# Designing a Minibinder for a DUF6751 Family Protein

The target is a DUF6751 family protein from Oscillospiraceae.

Target sequence: MQLCREAITYYRLDESDRIIEAIPLRGSWFAKSVSGLTDKGLAFAQVVECRIPVENAPDGFAPRAGDMLLRGAPPADAQTAAALKRAHGAATVKAVRDNRRTVLAPHWKLEVV

Starting binder sequence: SNYRELFIEVYKLLFEIFIQYGGEDDEDIEFIVEEFMKLIYELQDSGDSEEIEEKLKEFIEVLKKFLNQ

Structure prediction before any mutation:
Amino acid sequence: MQLCREAITYYRLDESDRIIEAIPLRGSWFAKSVSGLTDKGLAFAQVVECRIPVENAPDGFAPRAGDMLLRGAPPADAQTAAALKRAHGAATVKAVRDNRRTVLAPHWKLEVV
Amino acid sequence: SNYRELFIEVYKLLFEIFIQYGGEDDEDIEFIVEEFMKLIYELQDSGDSEEIEEKLKEFIEVLKKFLNQ
Repeated sequence: MQLCREAITYYRLDESDRIIEAIPLRGSWFAKSVSGLTDKGLAFAQVVECRIPVENAPDGFAPRAGDMLLRGAPPADAQTAAALKRAHGAATVKAVRDNRRTVLAPHWKLEVV
Repeated sequence: SNYRELFIEVYKLLFEIFIQYGGEDDEDIEFIVEEFMKLIYELQDSGDSEEIEEKLKEFIEVLKKFLNQ
């Protein structure tokens, strides 16, 4: 039984930001506020993250910073990274954490911008 | 409705998971807590108690499965 059933599309980009591959996945999209104490007091930053359980990823899935994520299924009317960002709010992968070795819920954690 | 009883059971199970698996840099615990927070937010936004109740029961079963490893 899966916790993570939200539709997510992962886009692998080449060096010219052309879409090489579109991978529809199921996972979890989460926005949270992270607080920190600064020299000016308590500050907040919003972090958006996506967690993909290993059982939901295709064999050889290797996400990397610089690729792109979209919340939802791949849209038929936008076929470029620029169009997906402008028209559908696709976000750039900022960081990848390899959580495949955890005991309870092995997954990939992707932070986006 | 029996949301209160379901939430109490979730809190009990989460506490047991924290005791058994909790530690520094625990991405499993963070993941589980974040999924629970999403259910709380969905409940706050939705009036459909039957659907939320079923999701809470499903979440409880997942937590029980983690504790029986």

Every structure and binding effect described here is inferred by computation, not observed in an experiment.

## Trial 1

Problem: Is the binder with Glu27Arg and Phe31His a weaker or stronger partner for the target?

Solution: Far weaker, the prediction says, so the starting design remains the current lead. Both positions sit in the binder's second helix. Glu27 forms salt bridges with the target's Arg51, Arg97 and Lys109 and hydrogen-bonds to Asn99, whereas arginine only rests against Asn99 and Thr102. Histidine at binder position 31 keeps the target's Arg51 and His107 but trades Cys4 and Ala105 for Met1. Reversing a charge beside a basic patch is plausibly costly, though either change could be responsible.

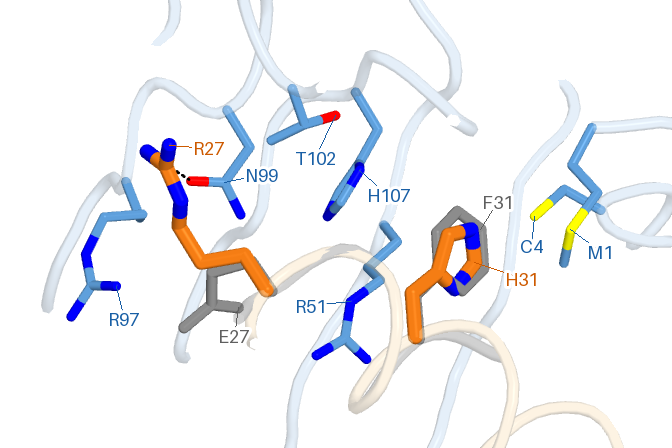
Glu27Arg and Phe31His, with old side chains gray, new ones orange, and target residues including Arg51, Arg97 and His107 blue. Only one of the repeated predictions is pictured each time, with dashes for its possible hydrogen bonds; the description keeps to bonds found in a majority of the models.

## Trial 2

Problem: Suppose Asp28Glu and Lys38Ala are introduced into the binder. What happens to its binding?

Solution: It is predicted to weaken greatly. In the current lead, Asp28 hydrogen-bonds to the target loop running from Thr102 to Ala105. Farther along the second helix, Lys38 engages the target's Glu6, Ser28, Trp29 and Phe30. The variant cannot be placed reliably on the target, so its contacts are unknown. Disturbing both polar anchors together may be too much.

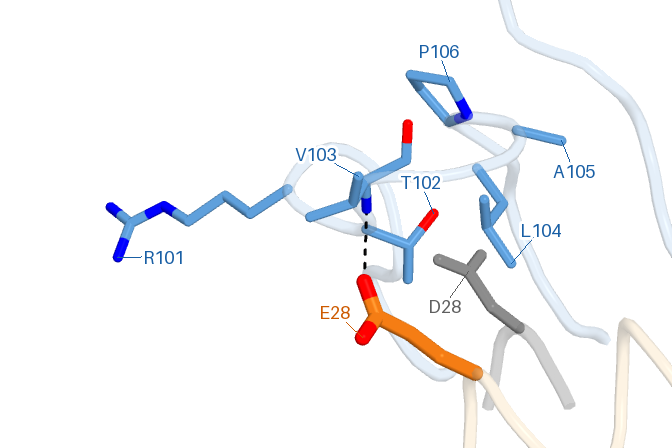
Asp28Glu beside the target loop from Arg101 to Pro106.

## Trial 3

Problem: Is Phe66Ile expected to enhance or reduce affinity?

Solution: It is expected to reduce it sharply. Phe66, in the binder's third helix, lies against the target's Leu104, and so does isoleucine, so the contacts alone do not explain the drop. A side chain branched close to the backbone may suit this helix or this surface poorly.

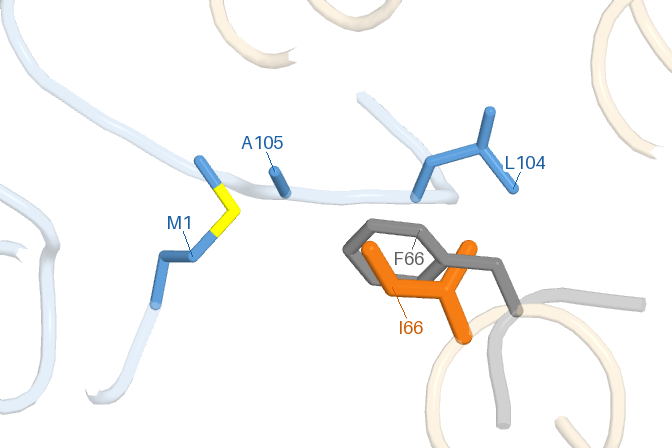
Phe66Ile with the target's Met1, Leu104 and Ala105.

## Trial 4

Problem: How does Phe66Leu affect complex formation with the target?

Solution: Complex formation is predicted to be disfavoured. Leucine preserves the contact with target Leu104, and the binder's Gln69 gains a hydrogen bond to that residue's backbone. The loss is milder than with isoleucine, consistent with leucine's greater comfort in helices, but hydrophobicity alone does not seem to replace the aromatic ring.

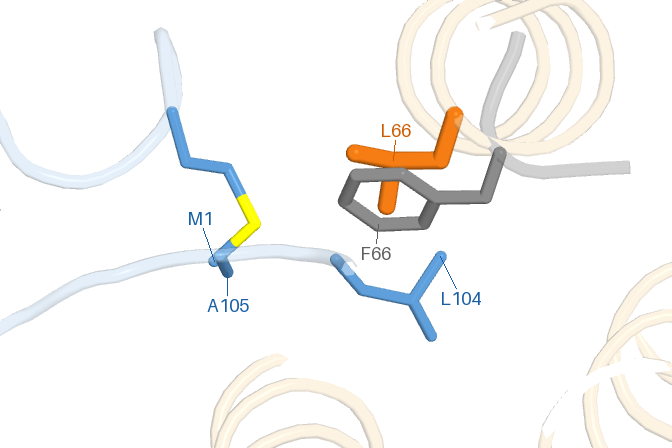
Phe66Leu near the target's Met1, Leu104 and Ala105.

## Trial 5

Problem: What happens to binding in the Asp25Glu variant?

Solution: It is predicted to stay about where it is. Asp25, in a binder loop, has no lasting contact with the target. The longer glutamate reaches target Val103 and hydrogen-bonds to its backbone. The cost of ordering a flexible side chain may cancel that gain, and the change is not kept.

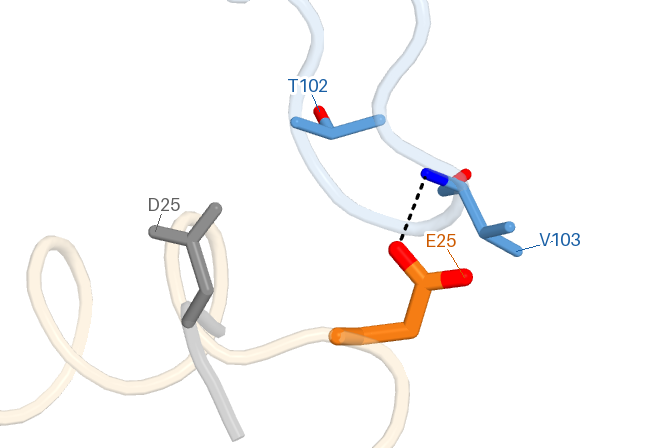
Asp25Glu near the target's Thr102 and Val103, with the old binder superimposed on the new pose.

## Trial 6

Problem: Is the Lys38Met variant a weaker or stronger partner for the target?

Solution: Much weaker, as modelled. Methionine lies against target Phe30, just as lysine does. However, it gives up the salt bridge to the target's Glu6 and the hydrogen bonds to its Ser28 and Trp29 backbone. This suggests that much of the lysine's value lies in its charged tip.

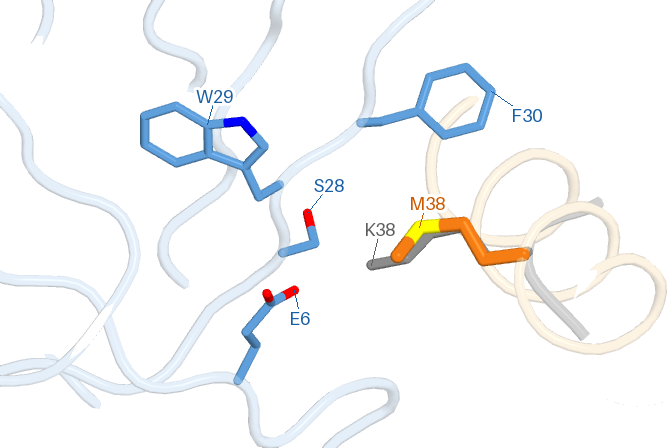
Lys38Met with the target's Glu6, Ser28, Trp29 and Phe30.

## Trial 7

Problem: Suppose the binder takes on Glu30Gly and Phe31Tyr. What becomes of its binding?

Solution: It is expected to fall steeply. Binder Glu30 pairs with the target's Lys32, Arg51 and Lys109, while binder Phe31 nestles among its Cys4, Arg51, Ala105 and His107. No dependable bound arrangement emerges for the variant. Glycine removes a charge and tends to loosen helices, and tyrosine adds a hydroxyl that may not fit, but their effects cannot be separated.

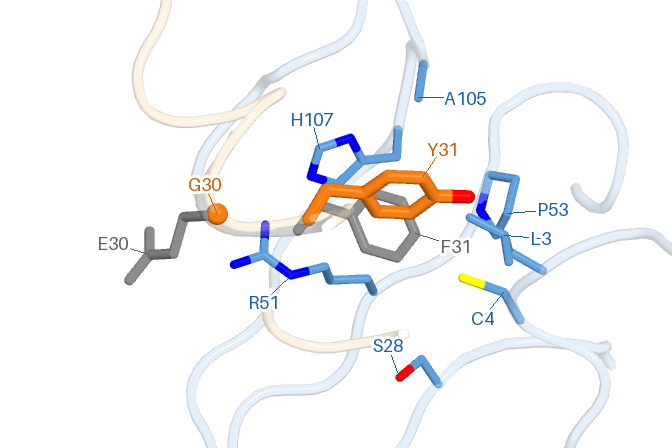
Glu30Gly and Phe31Tyr near the target's Cys4, Arg51, Ala105 and His107.

## Trial 8

Problem: Should Asp28Ile be affinity-enhancing or affinity-reducing?

Solution: It is expected to be strongly reducing. The binder's Asp28 hydrogen-bonds to target Thr102 and to the backbone of Val103, Leu104 and Ala105. Isoleucine retains only a nonpolar contact with Leu104. Meanwhile, binder Phe31 loses target His107 and picks up Leu3. This target loop appears to need a hydrogen-bonding partner, which a hydrocarbon side chain cannot be.

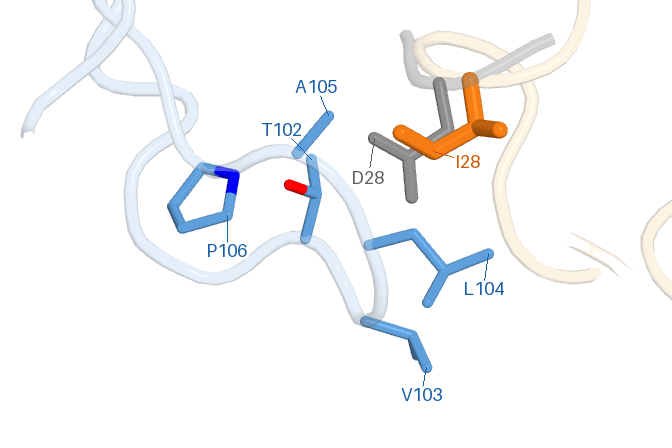
Asp28Ile beside the target loop from Thr102 to Pro106.

## Trial 9

Problem: What outcome do you predict for complex formation with Phe66Ala?

Solution: It is predicted to be disfavoured. Alanine only grazes target Leu104, where phenylalanine sits firmly against it. Yet removing most of the side chain costs less than substituting isoleucine. Lost bulk therefore seems only part of the story at binder position 66, and shape or helix preference probably matters too.

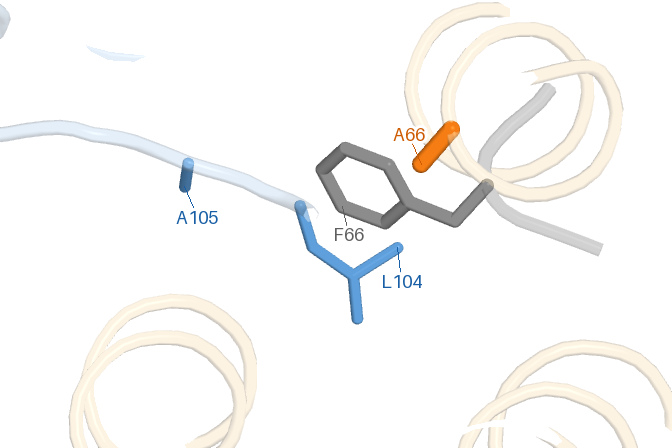
Phe66Ala with the target's Leu104 and Ala105.

## Trial 10

Problem: What happens to binding in the Tyr21Phe variant?

Solution: Predicted binding goes down. From the binder's first helix, either ring leans on target Leu104, so the contacts offer no explanation. The only chemical difference is the hydroxyl, which hints that some polarity on this ring is useful.

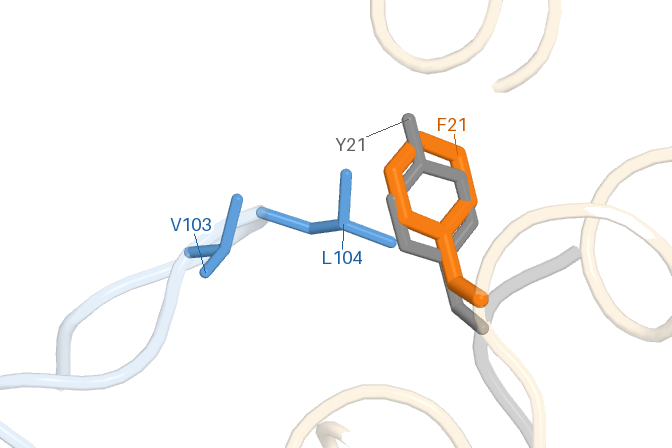
Tyr21Phe with the target's Val103 and Leu104.

## Trial 11

Problem: Does Val62Tyr make the binder a weaker or stronger partner?

Solution: Weaker, by prediction. Val62, in the binder's third helix, just brushes target Met1, while tyrosine settles against target Leu3. A fuller contact is not automatically a benefit. Perhaps the large ring is awkward to accommodate, although the contacts show no clear cause.

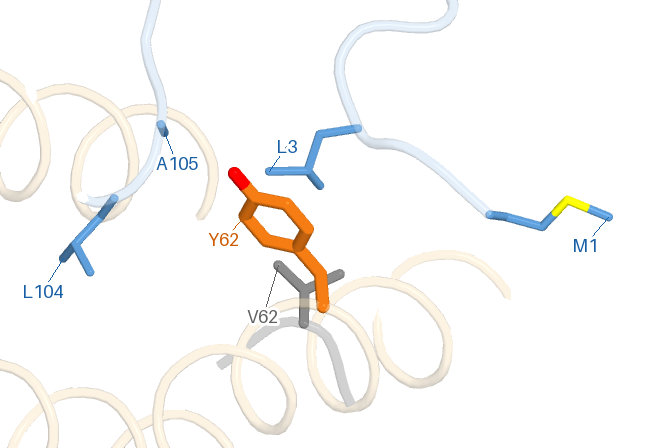
Val62Tyr among the target's Met1, Leu3, Leu104 and Ala105.

## Trial 12

Problem: Suppose Met37Tyr and Gln69Trp are introduced together. How does binding respond?

Solution: It is expected to weaken. Met37, in the binder's second helix, rests on target Phe30, and the binder's terminal Gln69 skims target Val103 and Leu104. Neither aromatic replacement holds a consistent contact. Losing the packing against Phe30 is one possible cause, but neither change is tested alone.

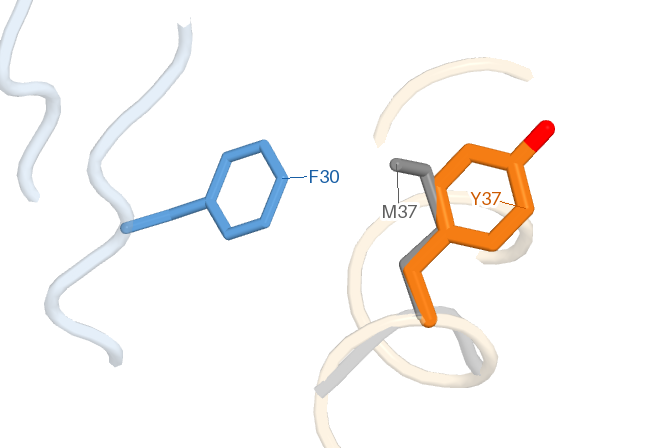
Met37Tyr with the target's Phe30.

## Trial 13

Problem: Are Asp25Thr and Asp28Glu together expected to enhance or reduce affinity?

Solution: They are expected to reduce it. Binder position 25 has no stable target contact either way. Glutamate at binder position 28 still hydrogen-bonds to the target's Val103 and Leu104 backbone, but loses the bonds to Thr102 and Ala105. With charge unchanged, the extra length may spoil the fit, though the threonine could also contribute.

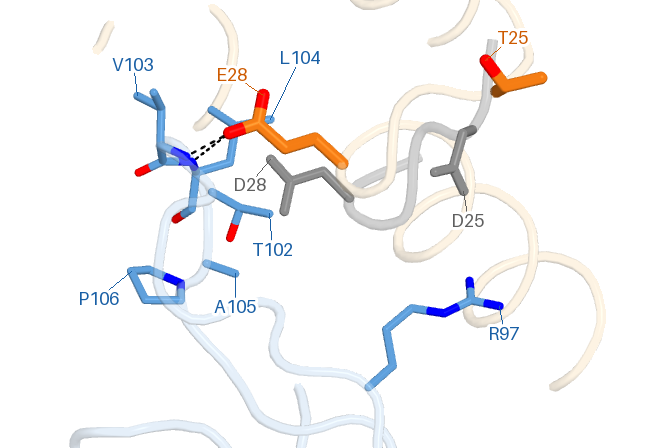
Asp25Thr and Asp28Glu with the target's Arg97 and its loop from Thr102 to Pro106.

## Trial 14

Problem: How do Glu27Tyr and Glu34Leu affect complex formation?

Solution: It is predicted to be heavily disfavoured, so the starting design is still the current lead. Binder Glu27 pairs with the target's Arg51, Arg97 and Lys109. Binder Glu34 pairs with its Lys32 and Arg51 and touches Phe30. The variant yields no trustworthy complex to inspect. Removing both acids presumably leaves this basic surface poorly matched.

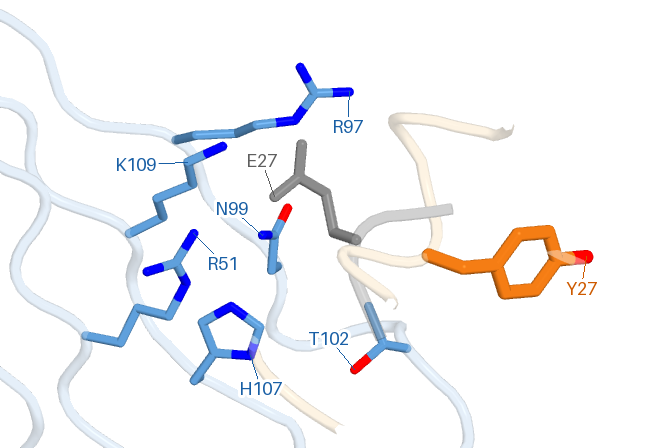
Glu27Tyr near the target's Arg51, Arg97, Asn99 and Lys109.

## Trial 15

Problem: What happens to binding in the Glu34Asp variant?

Solution: Predicted binding goes up, and this variant becomes the current lead. The shorter acid in the second helix keeps the salt bridges to the target's Lys32 and Arg51 and the contact with Phe30, and now also fits against Arg51. It remains near the like-charged target Glu49. Elsewhere, binder Asp25 gains contact with target Val103, while binder Glu30 loses its bridge to target Arg51. Aspartate may supply the same charge with a snugger fit and less flexibility to give up.

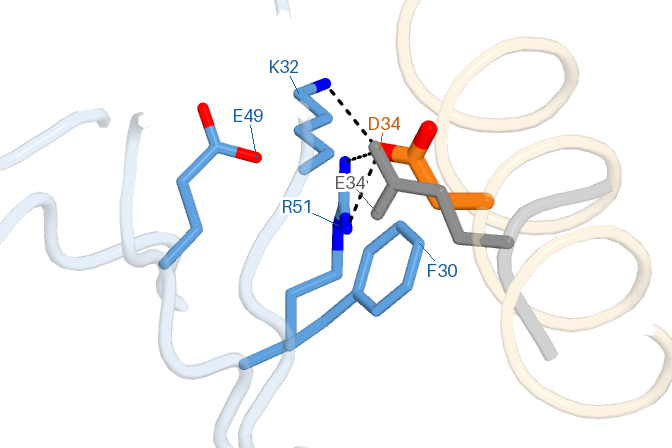
Glu34Asp among the target's Phe30, Lys32, Glu49 and Arg51.

## Trial 16

Problem: With Met37Glu and Glu61Gln added to the current lead, is the binder a weaker or stronger partner?

Solution: Apparently neither, according to the prediction, so only Glu34Asp carries forward. Glutamate lies against target Phe30 as methionine does, and binder position 61, in the third helix, makes no sustained contact in either form. Binder Glu30 gains salt bridges to the target's Arg51 and Arg97, while binder Glu27 loses its bonds to the target's Asn99 and Lys109. These shifts may roughly cancel.

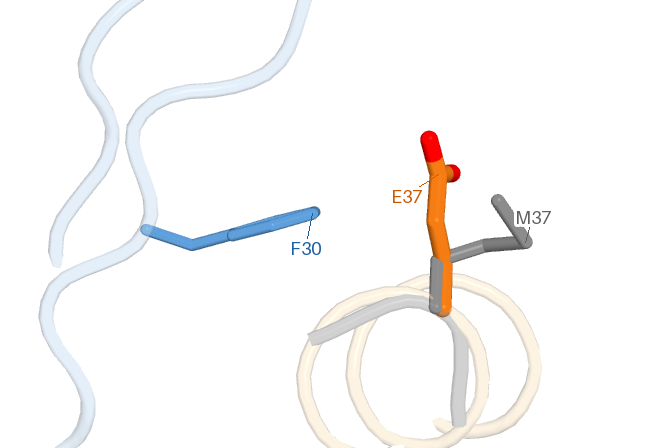
Met37Glu beside the target's Phe30.

## Trial 17

Problem: Suppose Tyr21Trp and Asp28Ser are introduced into the current lead. What happens to its binding?

Solution: It is predicted to improve, and both changes join Glu34Asp in the current lead. Tryptophan covers the target's Val103 as well as Leu104. Serine keeps the hydrogen bonds to target Thr102 and the Ala105 backbone but gives up those to Val103 and Leu104. Binder Asp25 now meets target Thr102 and bonds to the Leu104 backbone, seemingly taking over part of that job. The broader ring, the rearranged hydrogen bonds or both may account for the gain.

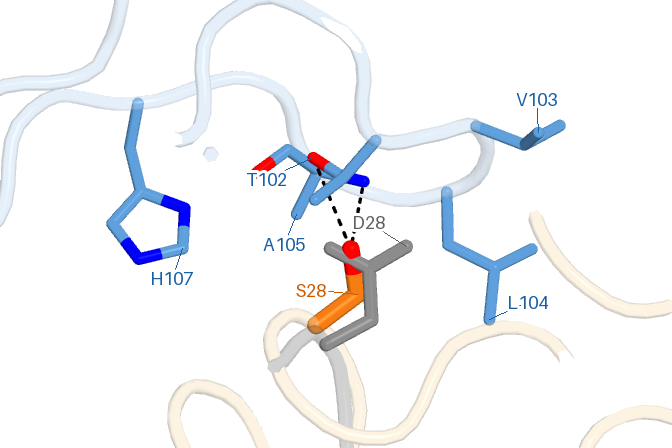
Asp28Ser with the target's His107 and its loop from Thr102 to Ala105.

## Trial 18

Problem: Is Lys38Leu expected to enhance or reduce affinity?

Solution: It is expected to reduce it, and the current lead stands. Leucine keeps the contact with target Phe30 but cannot make lysine's polar links to the target's Glu6, Ser28 and Trp29. Binder Asp34 also loses its salt bridge to target Lys32, and binder Tyr41 parts from target Phe30. As with methionine, nonpolar contact seems a poor substitute for the charged amine.

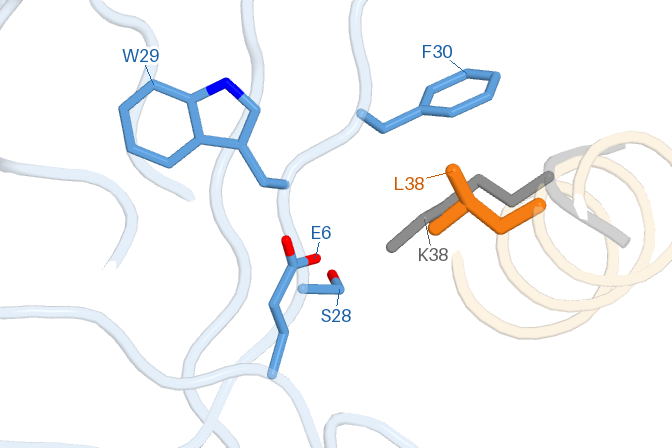
Lys38Leu with the target's Glu6, Ser28, Trp29 and Phe30.

## What this target wants from a binder

The best design overall comes from trial 17 and carries Tyr21Trp, Asp28Ser and Glu34Asp. It is predicted to bind better than the starting design, and its interface is modelled with confidence.

Final binder sequence: SNYRELFIEVYKLLFEIFIQWGGEDDESIEFIVDEFMKLIYELQDSGDSEEIEEKLKEFIEVLKKFLNQ

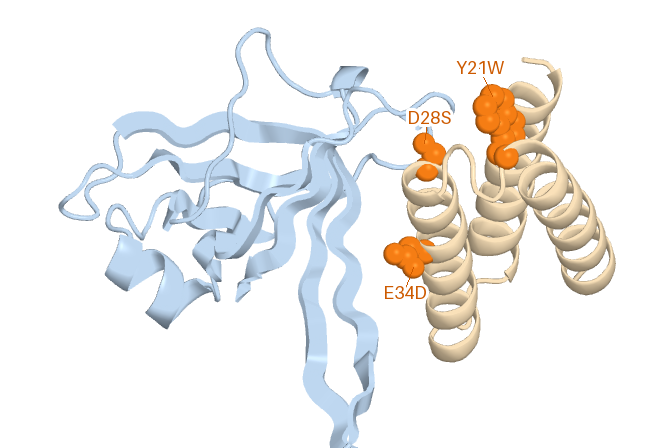
The whole final complex, with the target pale blue, the binder pale orange, and side chains that differ from the start as orange spheres.

The predictions favour an acidic face on the binder's second helix. Glu27, Glu30 and Asp34 meet the target's Lys32, Arg51, Arg97 and Lys109, with the shorter acid preferred at position 34. Among these acids, binder Phe31 fits against the target's Cys4, Arg51 and His107. Variants that remove these acids or alter that ring fare much worse, though all involve paired changes. At binder position 38, the predictions favour lysine, whose amine reaches target Glu6, over methionine or leucine.

Around the target loop from Thr102 to Ala105, they favour short polar side chains flanked by aromatic ones. Binder position 28 suits aspartate, or serine when accompanied by Trp21, and binder Asp25 can share the backbone hydrogen bonds. Target Leu104 is best served by phenylalanine at binder position 66 and by a ring bearing a polar group, tyrosine or tryptophan, at position 21.

Within the binder, the predictions argue against isoleucine at 28 or 66, smaller aliphatic residues at 66, tyrosine at 62, and probably the longer glutamate at 28. Adding aromatic bulk at 37 and 69 together is also unfavourable. Overall, they favour matching charge, length and shape at each site over simply adding hydrophobic surface.